# Antibody Fv mutants against a winged helix-turn-helix transcriptional regulator

The target was a bacterial winged helix-turn-helix transcriptional regulator.

Target sequence: MDSPLHTYKAEFFKTLGHPLRLAILDALRVGPLSVTELQTVTKADQSMLSQHLGRLRHMNFVTPRREGTTIFYQVQDQQVYQFLDLARLIYGRQLKRSEAILSELEQNQ

Starting heavy chain (HC) and light chain (LC), each numbered sequentially: VH: QITLKESGPTLVKPTQTLTLTCTVSGFSLTSFDVHWIRQPPGKALEWLGVIWTNGGADYNAAFMSRLTITKDNSKNQVVLTMNNMDPVDTATYYCARANDIGLGLDYWGQGTLVTVSS VL: DIQMTQSPSSLSASVGDRVTITCKASQDIIPFVAWYQQKPGKAPKLLIYDADILETGVPDRFSGSGYGTDFTFTISSLQPEDIATYFCQQLNNAPFTFGQGTKLEIK

Folding the sequences together gives this model.
Amino acid sequence: MDSPLHTYKAEFFKTLGHPLRLAILDALRVGPLSVTELQTVTKADQSMLSQHLGRLRHMNFVTPRREGTTIFYQVQDQQVYQFLDLARLIYGRQLKRSEAILSELEQNQ
Amino acid sequence: QITLKESGPTLVKPTQTLTLTCTVSGFSLTSFDVHWIRQPPGKALEWLGVIWTNGGADYNAAFMSRLTITKDNSKNQVVLTMNNMDPVDTATYYCARANDIGLGLDYWGQGTLVTVSS
Amino acid sequence: DIQMTQSPSSLSASVGDRVTITCKASQDIIPFVAWYQQKPGKAPKLLIYDADILETGVPDRFSGSGYGTDFTFTISSLQPEDIATYFCQQLNNAPFTFGQGTKLEIK
């Protein structure tokens, strides 16, 4: 097995494994947003937002682009959303199963 | 091949208007912003202004009252006009292209030295 | 206007040394800083943009880092051809101001 490929895959998933980075990607579903617009939507301070945008950029999930006076971020590859949507289906089933188990426990009391 | 070349007078008298033309090749002015920068001899780089892809411009406030930047996309030319030249305006003048994301100046002209003296 | 304060203004180092130059912005500019090399009589050459991205064809002994207001440019092992003046530039808001420059010489 090629260890560089496993290392890349691990960093790919690790980069997605943060609530603010997922919120940034969700905000960008509708198209490019400025840093100011991302601050408004995510409610993150500028320093925190800048660090997480940098991590997403480093793994090529997002890219900045200047248009006149404003700098926008956009998703590099829209297929990331197909991946996130599939993950949502998987953990959605797990959450529903956990709710059912908790309901059964409460009924037995 | 991407190139930019500044052309215009090298000697200007005080109070006269300087006009410099940046002729570009290998890229479209509808796709890339172009900046003007100057450098007095032995001194730091000084940003003058930019012309955006849509034809709008922004200027350094220190020069705004006497500086105009325009372009002609079909002729591949960006024009800097600076009124009321003074000996302190003696500098090498550069035009430079912003990169494809607009966050660095990746190609520069060779520069042209403009001397302002009587 | 955003002021870029570059330090040191000049610096002398030996071949093989690690060289560090800093720029401090008067306001948060996120990572939107570029670094340029200028040799005497020549136009500046872009080395790094977006704080840490190497321009194509630039040797990997050059690197950059920083967020917010504090930015660092590093040459990991100084070479004779690296004698030049180095400039930072912020590209967050117009006017897109430059630092004062750092003149690098070899001892």

All structures and effects on binding were predicted in silico, and none was measured.

## HC L103->D

The starting design served as the first parent sequence. HC L103, in CDR-H3, rested against target P64 and I71 and was changed to aspartate. According to the structural model, the edit greatly decreased binding, and it was discarded. The mutant could not be placed reliably on the target. A carboxylate probably paid a high price for shedding water beside these nonpolar side chains.

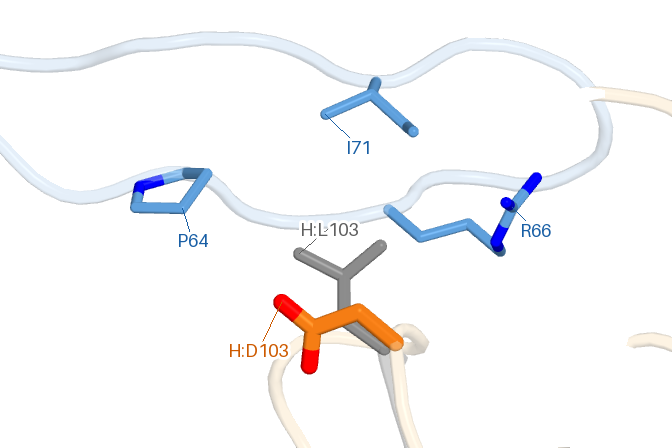
HC L103->D overlaid on the parent pose near target P64, R66 and I71, with the old side chain gray, the new one orange and target residues blue. These views use one predicted model apiece and draw its polar contacts as dashes; the text goes by what most predictions agree on, which may be fewer bonds.

## HC W52->N

Asparagine replaced HC W52, a CDR-H2 residue that lay across target R66, G68 and T69. For predicted binding, the edit was highly detrimental, and tryptophan was retained. No dependable binding mode emerged. A small amide presumably could not cover this strand and loop as the broad indole ring had.

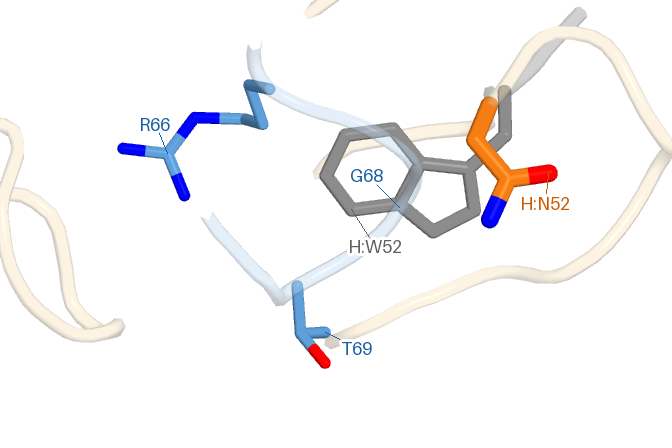
HC W52->N with target R66, G68 and T69.

## LC F96->H

LC F96, in CDR-L3, leaned on target R66 and was changed to histidine. This edit within the binding region was predicted to strongly disfavor binding and was dropped. The geometry of the complex was uncertain. Although histidine is also aromatic, its smaller, more polar ring may have offered the arginine a poorer packing surface.

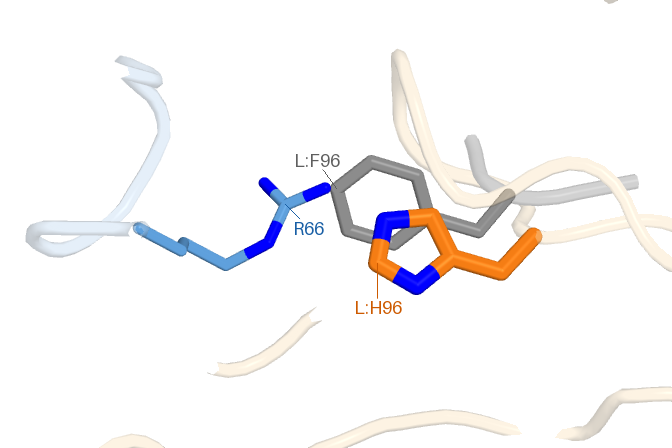
LC F96->H beside target R66.

## HC W52->N/HC I101->F

This mutant again removed the HC W52 ring from target R66, G68 and T69. It also placed phenylalanine at HC I101 in CDR-H3, whose backbone hydrogen-bonded to that of target R66. In the structural model, the pair sharply decreased binding, so the parent sequence stood. No reliable complex was obtained. Because HC W52->N alone had caused a large loss, the result said little about the phenylalanine.

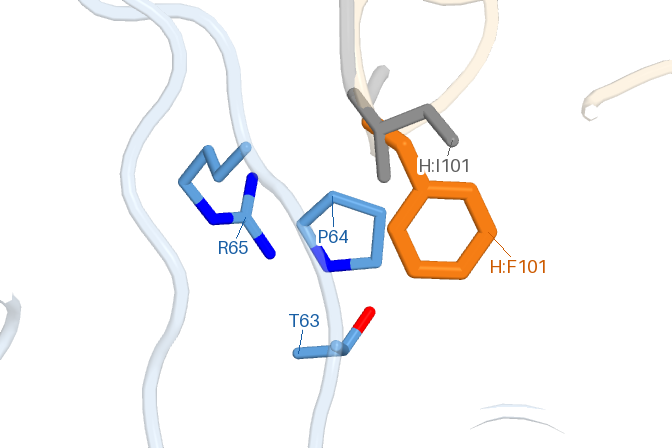
HC I101->F with target T63, P64 and R65.

## HC I101->W/LC D52->E

HC I101, the backbone partner of target R66, became tryptophan. LC D52, a CDR-L2 residue without a consistent target contact, became glutamate. For modelled binding, the combination was very detrimental, and neither edit was kept. The mutant's placement was unresolved, leaving no contacts to explain the loss or assign it to either edit.

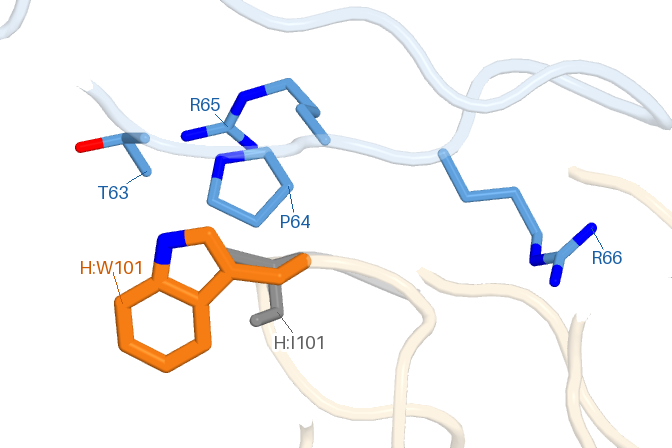
HC I101->W alongside target T63 through R66.

## HC I101->M/LC N92->E

Methionine replaced HC I101 at the backbone link to target R66, and glutamate replaced LC N92, which grazed target R66 and I71 from CDR-L3. These edits strongly disfavored computed binding and were set aside. The model gave no trustworthy arrangement. A new charge near the nonpolar target I71 may have been costly, but neither edit was tested alone.

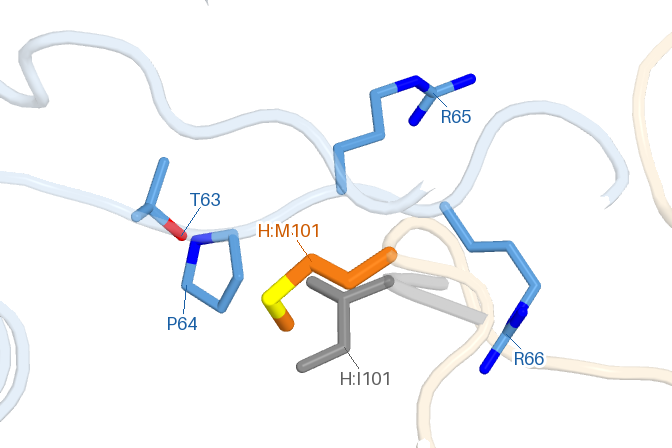
HC I101->M alongside target T63 through R66.

## LC D50->Y/LC F96->Q

LC D50, in CDR-L2, formed a salt bridge with target R57, while LC F96 lay against target R66. They became tyrosine and glutamine, respectively. According to the model, the pair greatly decreased binding, and the parent sequence was unchanged. New contacts could not be assigned. Removing a countercharge from one arginine and an aromatic surface from the other could each have contributed.

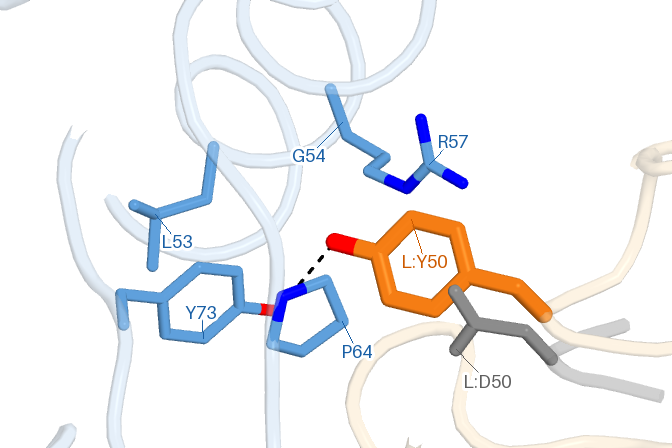
LC D50->Y near target G54, R57, P64 and Y73.

## LC F32->Y

This edit added a hydroxyl to LC F32, a CDR-L1 residue nestled against target P64, I71 and Y73. For predicted binding, it was severely detrimental and was not retained. No well-defined complex resulted. The largely nonpolar patch probably lacked either room or a hydrogen-bond partner for the hydroxyl.

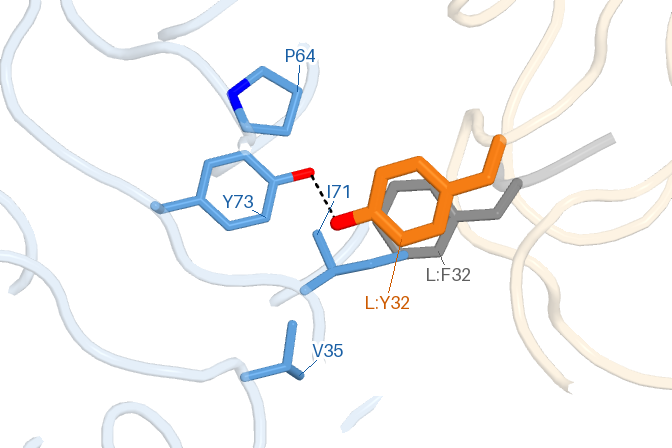
LC F32->Y among target V35, P64, I71 and Y73.

## LC I30->S/LC I53->K

Serine replaced LC I30, which touched target V35 and S50 from CDR-L1. Lysine replaced LC I53, which touched target R57 from CDR-L2. Together, the edits favored predicted binding, and the mutant became the parent sequence.

LC S30 only brushed target S50. LC K53 hydrogen-bonded to target N60, although it brought a positive charge close to target R57. Elsewhere, LC P31 settled against target R57, and the framework residue LC Y67 gained contact with target G54 and a hydrogen bond to the backbone of target S50. The light chain may have seated better along this helix, but the two edits' contributions were not separated.

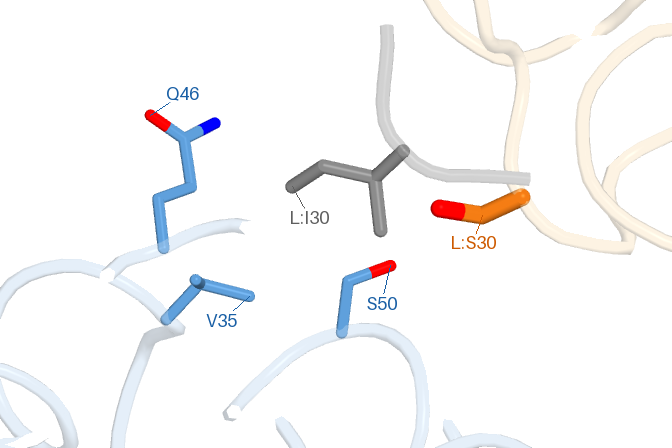
LC I30->S with target V35, Q46 and S50.

## LC F32->I/LC L91->Y

LC F32, now against target P64 and I71, was changed to isoleucine. LC L91, whose CDR-L3 backbone hydrogen-bonded to target R66, was changed to tyrosine. In the structural model, these edits markedly decreased binding, and both were discarded. The binding mode was undetermined. Loss of the flat ring, crowding near target R66, or both could have been responsible.

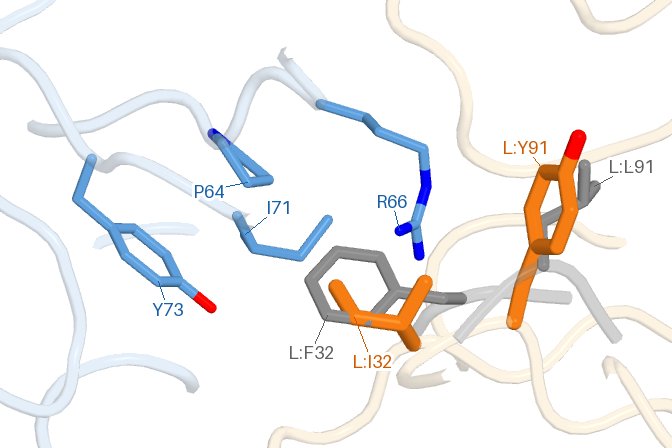
LC F32->I/LC L91->Y with target P64, R66, I71 and Y73.

## LC F96->K

Lysine replaced the LC F96 ring that supported target R66. For computed binding, the edit was highly detrimental, and phenylalanine stayed. The mutant had no reliable orientation. As with histidine and glutamine, a more polar residue probably failed to replace the phenyl surface, and lysine may also have repelled the arginine.

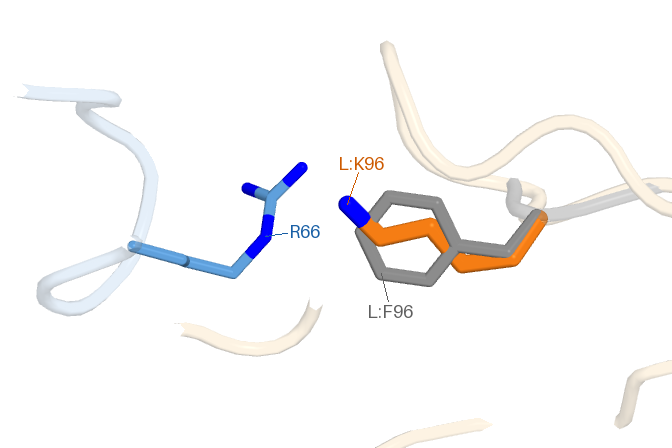
LC F96->K overlaid on the parent pose beside target R66.

## HC D58->S/HC I101->Y

HC D58, in marginal contact with target T69 from CDR-H2, became serine. HC I101, which now lay against target R65 while keeping its backbone bond to target R66, became tyrosine. These edits within the binding region favored modelled binding, and both entered the parent sequence.

The new residues made the same contacts as the old ones, so the contacts did not explain the gain. Tyrosine may have offered target R65 a broader face, but an effect of the serine could not be excluded.

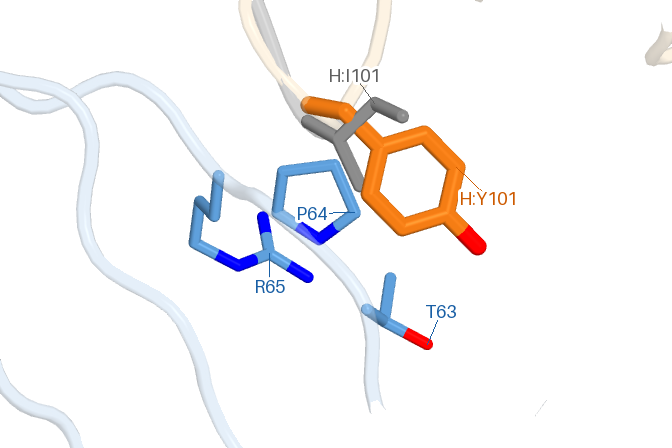
HC I101->Y with target T63, P64 and R65.

## LC L91->Y

LC L91, which held target R66 through its backbone, was changed to tyrosine on its own. According to the model, this greatly decreased binding, and leucine was kept. The complex could not be modelled with confidence. The larger side chain may have displaced the backbone from the arginine, and this edit could have sufficed for the earlier loss with LC F32->I/LC L91->Y.

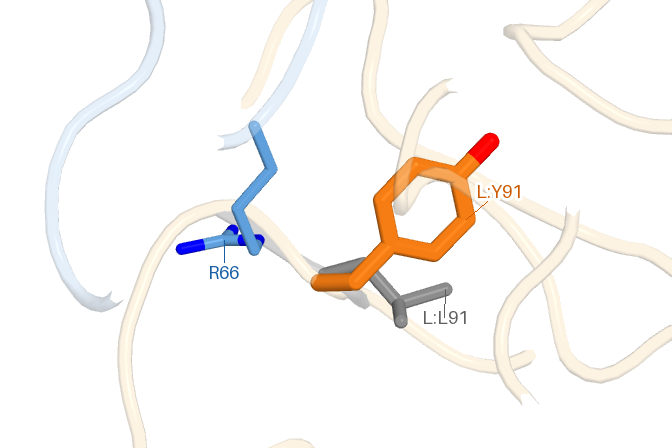
LC L91->Y overlaid on the parent pose beside target R66.

## LC S30->H/LC D50->W

In the current parent sequence, LC S30 hydrogen-bonded to target S50, and LC D50 only skimmed target R57 and P64. They became histidine and tryptophan, respectively. For predicted binding, the pair was strongly detrimental and was dropped. No dependable contacts were obtained. Either ring may have crowded the interface, and tryptophan also removed a negative charge near target R57.

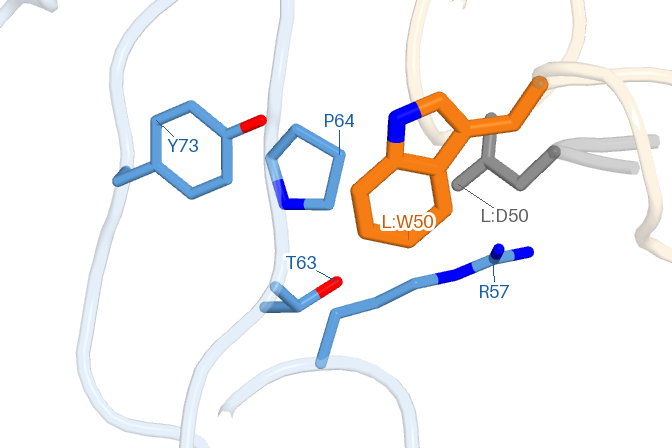
LC D50->W with target R57, T63, P64 and Y73.

## HC Y101->I/LC S30->D

HC Y101, which rested on target R65 and bonded to the backbone of target R66, was returned to isoleucine. LC S30, the hydrogen-bond partner of target S50, became aspartate. The edits disfavored computed binding and were not carried forward.

Both hydrogen bonds persisted, but HC I101 no longer lay against target R65. LC D50 gained a salt bridge with target R57, and LC D52 a hydrogen bond to target H58. The lost packing or the cost of desolvating LC D30 apparently outweighed these additions.

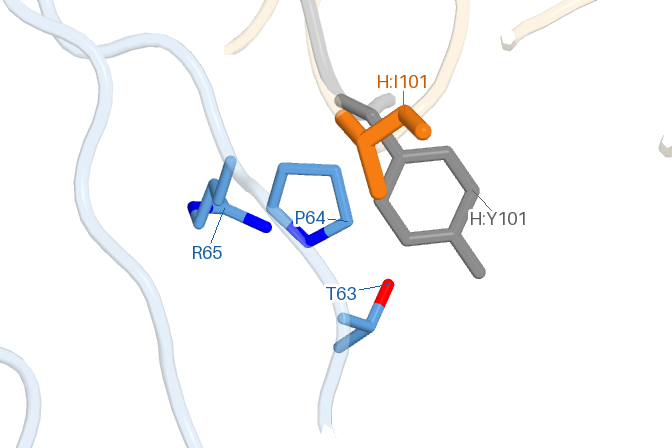
HC Y101->I with target T63, P64 and R65.

## LC P31->S

LC P31, in CDR-L1, sat against target R57 and was changed to serine. According to the structural model, the edit increased binding, and it joined the parent sequence.

LC S31 stayed against target R57 and added a hydrogen bond to it, while LC D50 formed a salt bridge with the same arginine. HC L103 lost contact with target I71, and LC S30 lost its bond to target S50. Better polar engagement of target R57 probably more than repaid these losses.

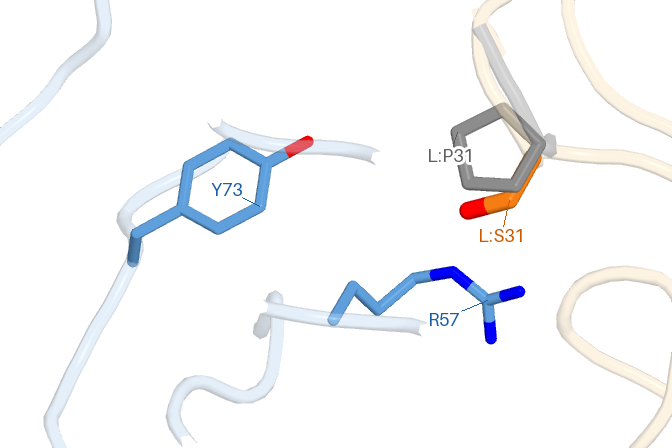
LC P31->S with target R57 and Y73.

## LC S31->G

Glycine removed the LC S31 side chain from a position that both touched and hydrogen-bonded to target R57. For modelled binding, the edit was detrimental, and serine was retained.

LC G31 scarcely reached target R57, and LC D52 lost its salt bridge to that residue. HC Y101 gained contact with target T63, LC F32 met target R57, and LC S30 again bonded to target S50. The charge of LC K53 also no longer lay close to target R57. That these changes did not compensate suggested that polar bonds to the arginine mattered more, although added loop flexibility may have contributed.

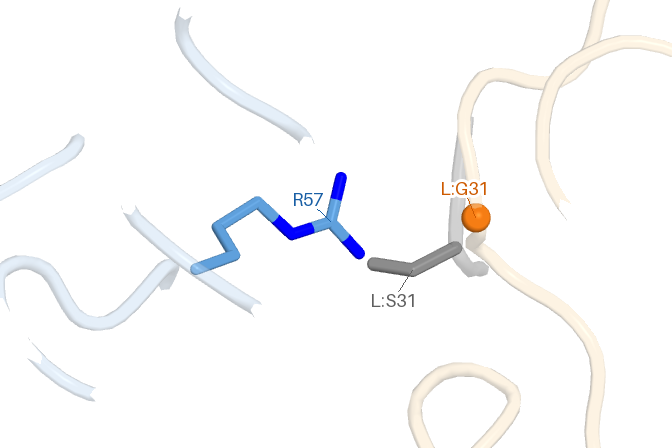
LC S31->G beside target R57.

## HC W52->S

HC W52, still spanning target R66, G68 and T69, was changed to serine. This edit within the binding region strongly disfavored predicted binding and was discarded. HC S52 kept only a glancing contact with target G68. Together with the asparagine mutant, this suggested that a small polar residue could not replace the indole surface.

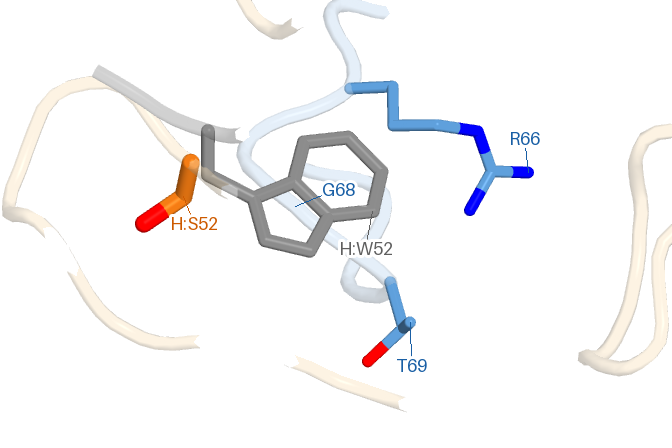
HC W52->S with target R66, G68 and T69.

## HC D58->S/HC I101->Y/LC I30->S/LC P31->S/LC I53->K

The best design carried these five edits. It was predicted to bind far better than the starting design, and its interface was modelled with confidence.

Final sequence: VH: QITLKESGPTLVKPTQTLTLTCTVSGFSLTSFDVHWIRQPPGKALEWLGVIWTNGGASYNAAFMSRLTITKDNSKNQVVLTMNNMDPVDTATYYCARANDYGLGLDYWGQGTLVTVSS VL: DIQMTQSPSSLSASVGDRVTITCKASQDISSFVAWYQQKPGKAPKLLIYDADKLETGVPDRFSGSGYGTDFTFTISSLQPEDIATYFCQQLNNAPFTFGQGTKLEIK

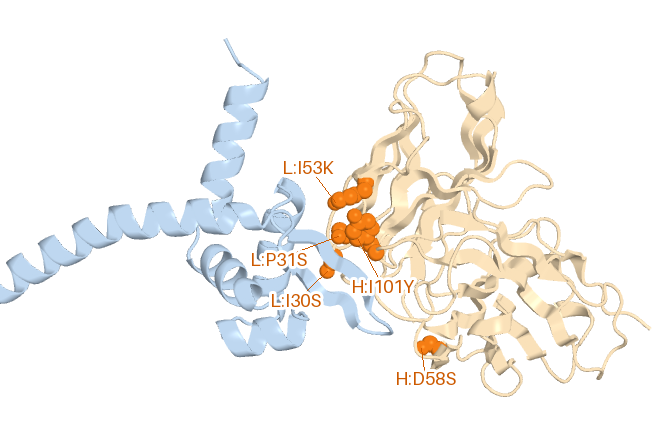
The final complex, with the target pale blue, the binder pale orange and side chains that differ from the start as orange spheres.

The predictions favored a binder that surrounded target R66 with aromatic side chains at HC W52 and LC F96, and with backbone hydrogen bonds from HC Y101, HC G102, LC L91 and LC N92. Target R65 received a backbone bond from HC D100 and packing from HC Y101, although tyrosine was only compared in paired edits. The patch at target P64 and I71 favored nonpolar partners, HC L103 and LC F32.

On the helix, the predictions favored polar partners for target R57: serine at LC 31, supported by the acidic LC D50 and LC D52. LC Y67 lay along target S50 and G54, and LC S30 and LC K53 were favored as a pair.

The predictions argued against small polar residues at HC 52, a negative charge at HC 103, polar replacements at LC 96, tyrosine at LC 32 or LC 91, and glycine at LC 31. Large aromatics at LC 50 also appeared unfavorable, though only in combination with other edits.